# An antibody Fv against a bacterial nucleotidyltransferase domain protein

## The starting interface

The starting design is an antibody Fv, a pair of heavy-chain and light-chain variable domains, modelled against a bacterial polymerase beta nucleotidyltransferase domain-containing protein.

Target sequence: MERNMERSKTSVEEIVQRIADHLRPEKIILFGSRAQGKAQGKASPESDIDLLIVYAGPKSKREVKLEVHSLFKHPDFSMDVFVLTPQELEMQKAIANTLAREVTESGVVFYG

Starting design: VH: QVQLQESGPGLVKPSQTLSLTCSFSGFSEPKKDLIFGWIRQPSGKGLEWLAYIFGNNYKEYNPSLKSRLTISKDTSKNQVSLKITSVTAADTAVYFCARLKNFLFDYWGQGTLVTVSS VL: DIQMTQSTSSLSASVGDRVTITCRASQRIDNKLAWYQQKPGKAVKLLIYYASNLQSGVPSRFSGSGSGTDYTLTISSLQQEDFATYFCQQFLSTPRTFGQGTKLEIK

Residues are numbered sequentially along each chain, not by an antibody numbering scheme. All structures and outcomes here are computed predictions, and none has been checked by experiment.

The Fv sits on a target helix that includes Glu13 through His22. Heavy-chain Ile35, Phe54 and Tyr58 lie along this helix, while heavy-chain Phe103 rests against target Val16, Gln17, Ala20 and Tyr111. Heavy-chain Asn56 hydrogen-bonds to target Thr10 and Glu14, and the backbone of heavy-chain Asn102 bonds to target Glu13.

Light-chain Arg96 forms a salt bridge with target Asp21. Light-chain Leu92 and Ser93 meet target Arg24 in the loop after the helix, and light-chain Lys32 and Tyr50 meet the target's last residues, Tyr111 and Gly112.

## The CDR1 loops and the surface around target Arg18 and Asp21

Trial 1. What happens when heavy-chain Asp33Ser and light-chain Asp30Leu are made together?

Result: The design is predicted to bind far worse than the start, and both changes are dropped. Heavy-chain Asp33, in CDR-H1, only grazes target Ser11 and Glu13. Light-chain Asp30, in CDR-L1, sits near the similarly charged target Glu26. Leucine removes that like-charge pairing but offers a carboxylate no polar partner. The variant cannot be placed reliably on the target, and the loss cannot be assigned to either change alone.

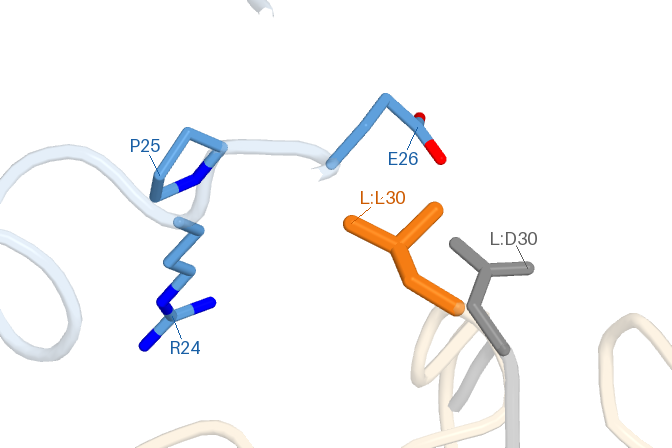
Light-chain Asp30Leu is shown near target Arg24, Pro25 and Glu26, with the old side chain gray, the new one orange and the target residues blue. The close-ups each come from a single predicted structure, whose polar contacts are dashed; only those that persist from model to model count as bonds in the text.

Trial 2. What does light-chain Thr94Ala do in CDR-L3?

Result: Predicted binding is about the same, so the start remains the best design so far. Threonine and alanine both brush target Asp21, which suggests that threonine's hydroxyl and methyl groups add little in this setting.

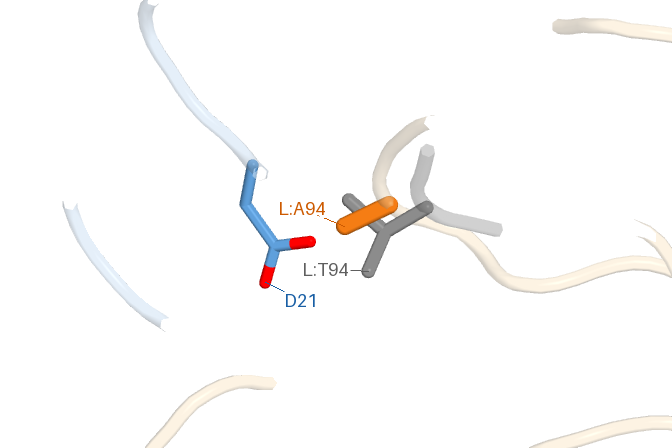
Light-chain Thr94Ala is shown beside target Asp21.

Trial 3. How does the design respond to heavy-chain Tyr58Gln in CDR-H2?

Result: The predicted effect is strongly negative, and tyrosine stays. Its ring lies against target Arg18, whereas the glutamine variant has no dependable binding pose. An aromatic ring offers a broad, rigid surface to arginine's long side chain, and flexible glutamine probably cannot replace it.

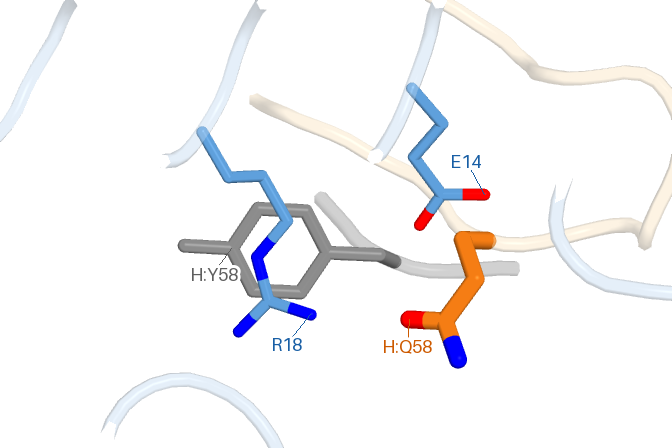
Heavy-chain Tyr58Gln is shown with target Glu14 and Arg18.

Trial 4. What follows from light-chain Asp30Tyr?

Result: This variant is predicted to bind more weakly and is set aside. The negative charge near target Glu26 is gone, but the modelled complex is too uncertain to show what tyrosine does instead. Removing the charge is evidently not enough, and a bulky ring may fit poorly here.

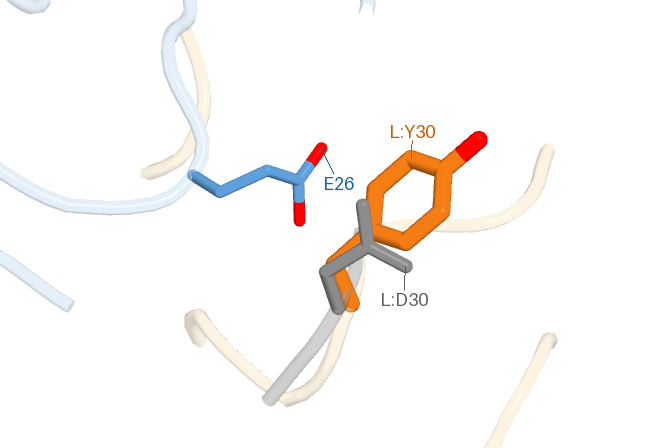
Light-chain Asp30Tyr is shown next to target Glu26.

Trial 5. What is the effect of heavy-chain Asp33Asn?

Result: The Fv is predicted to bind worse, so aspartate is retained. Aspartate lightly touches target Ser11 and Glu13. With asparagine the Fv adopts a different pose, in which this residue skims target Val109. The side chains are similar in shape, so the charge may help to position the loop, but such faint contacts do not explain the loss.

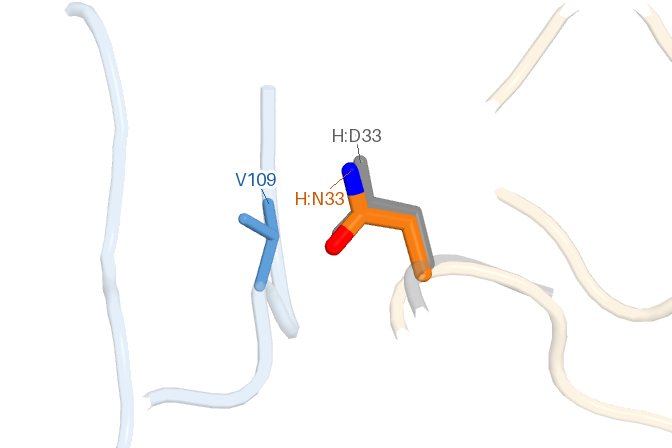
Heavy-chain Asp33Asn is shown near target Val109, with the old binder laid onto the new pose.

Trial 6. How do heavy-chain Tyr58Trp and light-chain Asp30Ser fare as a pair?

Result: Their predicted effect is negative, and neither is kept. Tryptophan retains tyrosine's contact with target Arg18 and also reaches target Thr10, Glu14 and Phe72. Serine removes the like charge near target Glu26 but hardly meets that residue.

Elsewhere, heavy-chain Tyr52 gains hydrogen bonds to target Gln17 and Asp21, and light-chain Thr94 settles against target Asp21, while heavy-chain Asn56 loses its hydrogen bond to target Glu14. That lost bond may matter, although the effects of the two changes cannot be separated. A wider set of contacts does not guarantee better predicted binding.

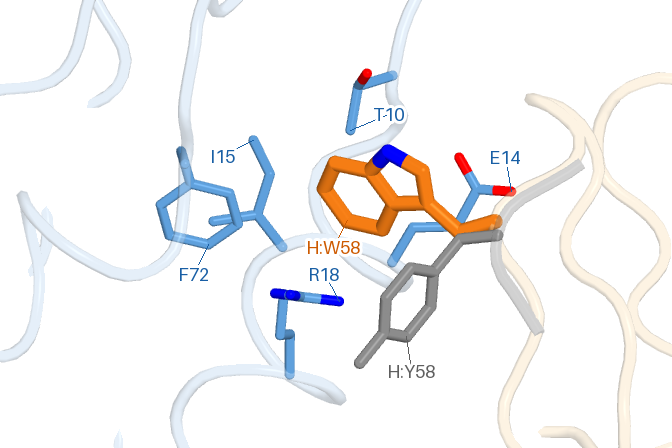
Heavy-chain Tyr58Trp is shown among target Thr10, Glu14, Ile15, Arg18 and Phe72.

Trial 7. What happens with light-chain Thr94Ser?

Result: The predicted effect is roughly neutral, and threonine stays. Serine keeps the hydroxyl, lacks the methyl group and rests against target Asp21, which threonine only brushes. The closer contact brings no clear benefit.

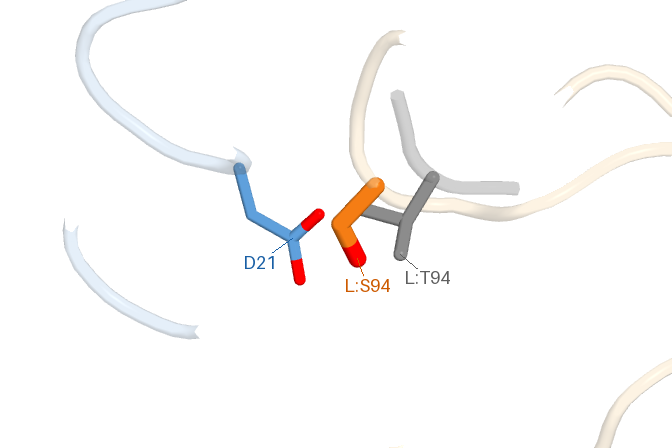
Light-chain Thr94Ser is shown beside target Asp21.

## The target helix and C-terminal end

Trial 8. What does light-chain Arg96Tyr do in CDR-L3?

Result: The design is predicted to bind much more weakly, so arginine is retained. Its salt bridge with target Asp21 cannot be made by neutral tyrosine, and no trustworthy pose emerges for the variant. Heavy-chain Glu60 also lies near target Asp21, so a positive charge may be especially useful among these acidic groups.

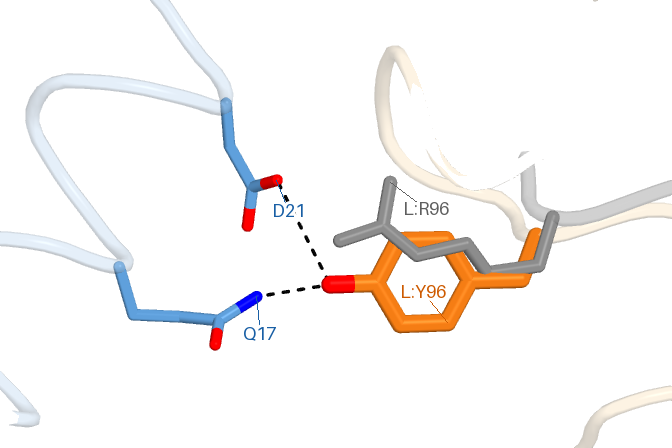
Light-chain Arg96Tyr is shown with target Gln17 and Asp21.

Trial 9. How does heavy-chain Phe54Ser, in CDR-H2, affect the design?

Result: The predicted effect is large and negative, and the change is discarded. Phenylalanine lies across target Glu14 and Gln17, about a helical turn apart. Both are polar at the tip but have hydrocarbon stems that a ring can cover. Serine is probably too small for this role, and the variant's placement on the target is unresolved.

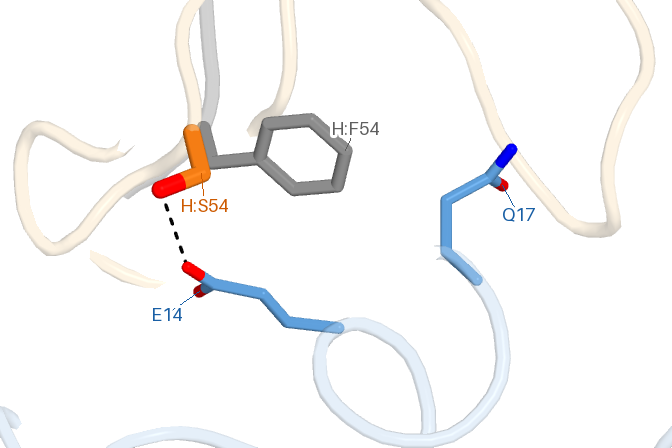
Heavy-chain Phe54Ser is shown with target Glu14 and Gln17.

Trial 10. What comes of light-chain Tyr50Phe in CDR-L2?

Result: This Fv is predicted to bind far worse, leaving the start as the best design so far. Tyrosine rests on target Gly112 and hydrogen-bonds to its backbone. Phenylalanine lacks only the hydroxyl, yet the variant has no well-defined pose. This points to the hydrogen bond as an important anchor that the ring alone cannot supply.

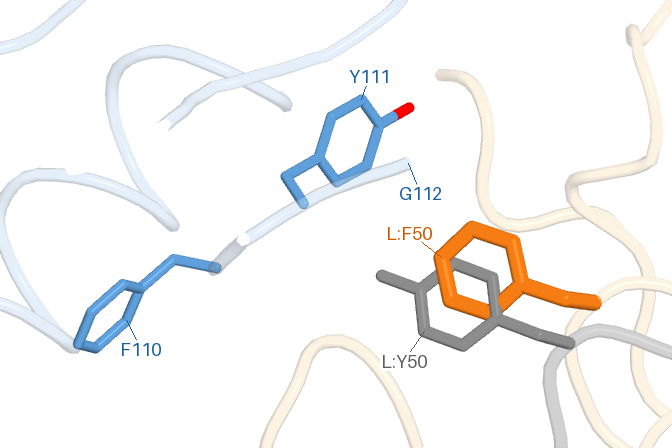
Light-chain Tyr50Phe is shown near target Phe110, Tyr111 and Gly112.

## The CDR1 loops and CDR-H2

Trial 11. What happens when heavy-chain Lys32Asp is combined with light-chain Asp30Asn?

Result: The design is predicted to bind better and becomes the best design so far, with both changes carried forward. In CDR-H1, lysine only skims target Ser8 and Lys9, while aspartate sits against Ser8. Reversing the charge may also suit the nearby positive Lys9.

In CDR-L1, asparagine turns the like-charge pairing with target Glu26 into a hydrogen bond. Unlike the leucine, tyrosine and serine tried here, it keeps aspartate's shape while supplying an amide donor. Either change, or both, could account for the gain.

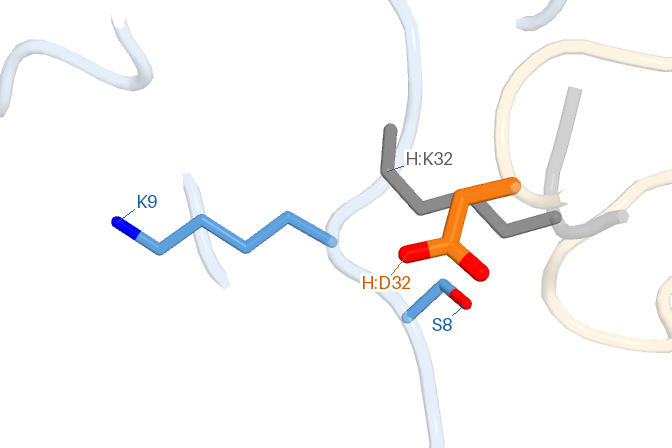
Heavy-chain Lys32Asp is shown with target Ser8 and Lys9.

Trial 12. What is the effect of heavy-chain Glu60Tyr in CDR-H2?

Result: The variant is predicted to bind much more weakly than the best design so far, and glutamate stays. The change removes a negative charge close to target Asp21, but leaves no reliable pose to inspect. The target contacts do not explain this loss. Glutamate may help to position light-chain Arg96, or tyrosine may be too bulky for the space.

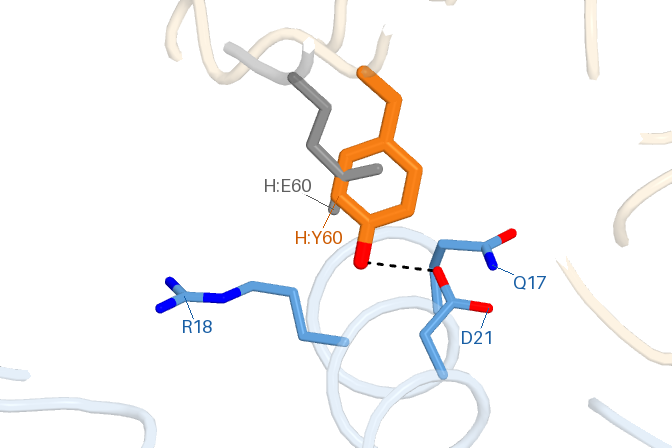
Heavy-chain Glu60Tyr is shown near target Gln17, Arg18 and Asp21.

Trial 13. How does the design respond to heavy-chain Asn57Asp, also in CDR-H2?

Result: Predicted binding is essentially unchanged, and the change is not adopted. Neither side chain keeps a consistent contact with the target, so the added charge probably has little to act on.

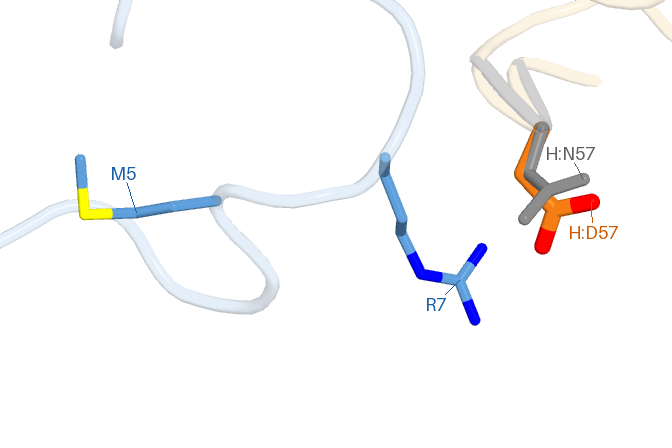
Heavy-chain Asn57Asp is shown with target Met5 and Arg7.

## CDR-L3 and the target stretch from Asp21 to Glu26

Trial 14. What does light-chain Leu92Arg do?

Result: The Fv is predicted to bind more tightly, and the change joins the best design so far. Leucine simply leans on target Arg24. Arginine keeps that contact, hydrogen-bonds to the backbone of target Arg24 and Pro25, and forms a salt bridge with target Glu26. Its long stem appears to stand in for leucine while its charged tip finds backbone carbonyls and a carboxylate.

Nearby, light-chain Lys32 gains a hydrogen bond to the backbone of target Glu26. Light-chain Phe91 now rests against target Tyr111, and light-chain Ser93 against target Arg24.

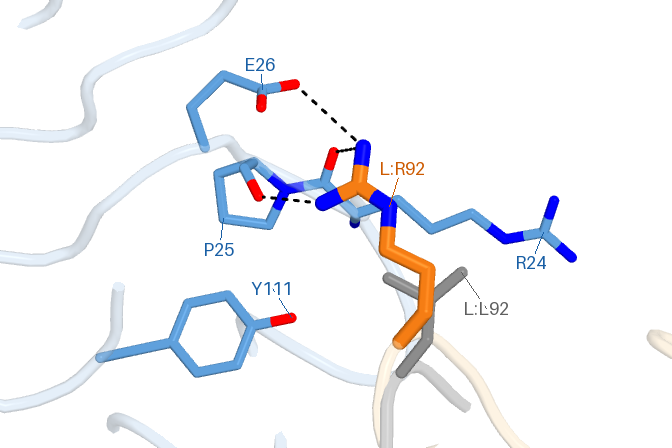
Light-chain Leu92Arg is shown with target Arg24, Pro25, Glu26 and Tyr111.

Trial 15. What does light-chain Thr94Ala do in the best design so far?

Result: The predicted effect is positive, and alanine is kept. By this stage threonine rests against target Asp21. Alanine preserves that contact and adds a backbone-to-backbone hydrogen bond with the same residue. Light-chain Arg96 also gains a hydrogen bond to target Gln17, and heavy-chain Glu60 is no longer close to target Asp21.

The smaller side chain may let the loop's backbone approach the helix. The same change is neutral in trial 2, so its benefit seems to depend on one or more of the changes adopted since, perhaps the nearby light-chain Arg92.

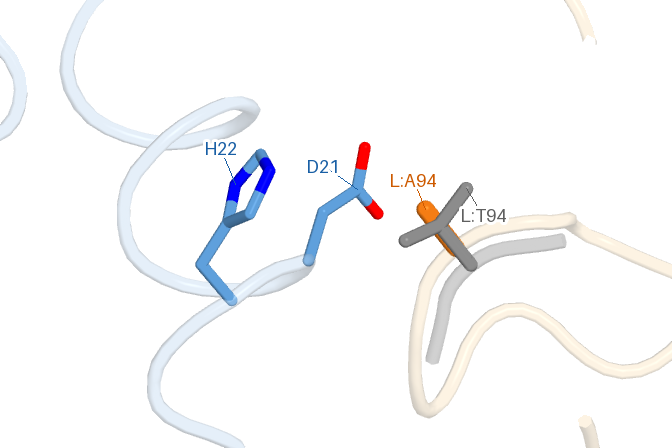
Light-chain Thr94Ala is shown with target Asp21 and His22.

## The whole interface

The best design overall carries heavy-chain Lys32Asp and light-chain Asp30Asn, Leu92Arg and Thr94Ala. It is predicted to bind far better than the start, with moderate confidence in the modelled interface.

Final design: VH: QVQLQESGPGLVKPSQTLSLTCSFSGFSEPKDDLIFGWIRQPSGKGLEWLAYIFGNNYKEYNPSLKSRLTISKDTSKNQVSLKITSVTAADTAVYFCARLKNFLFDYWGQGTLVTVSS VL: DIQMTQSTSSLSASVGDRVTITCRASQRINNKLAWYQQKPGKAVKLLIYYASNLQSGVPSRFSGSGSGTDYTLTISSLQQEDFATYFCQQFRSAPRTFGQGTKLEIK

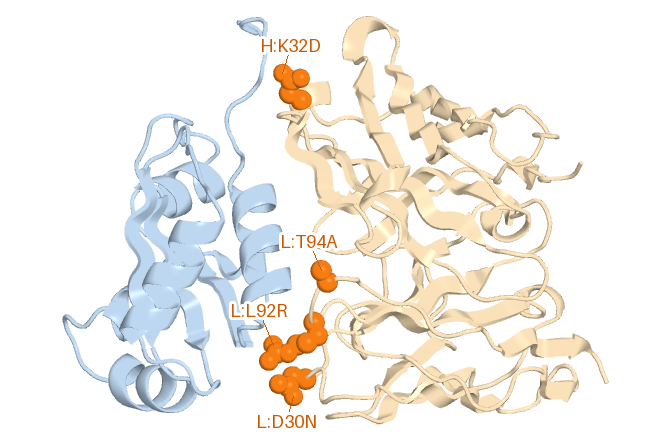
The whole final complex is shown with the target pale blue, the binder pale orange and the side chains that differ from the start as orange spheres.

Along the target helix, the predictions favor aromatic cover: heavy-chain Phe54 over target Glu14 and Gln17, and heavy-chain Tyr58 over target Glu14 and Arg18. Heavy-chain Ile35, Asn56, Asn102 and Phe103 also contact the helix in both the starting and final models, though no trial tests them.

On the light chain, they favor specific polar partners. These are positive Arg96 for target Asp21, the Tyr50 hydroxyl for the backbone of target Gly112, and long, positive Arg92 for target Glu26 and the preceding loop backbone. Light-chain Asn30 and heavy-chain Asp32 are favored as a pair. With these in place, a small alanine is preferred at light-chain position 94.

The predictions argue against replacing heavy-chain Phe54 or Tyr58 with smaller polar residues, losing the light-chain Arg96 charge or Tyr50 hydroxyl, or neutralizing heavy-chain Asp33. They also disfavor tyrosine as a way to remove the like charges at light-chain position 30 and heavy-chain position 60. Overall, they favor a binder that keeps its rings on the helix and meets target Asp21 and Glu26 with well-fitting hydrogen-bond donors and positive charges.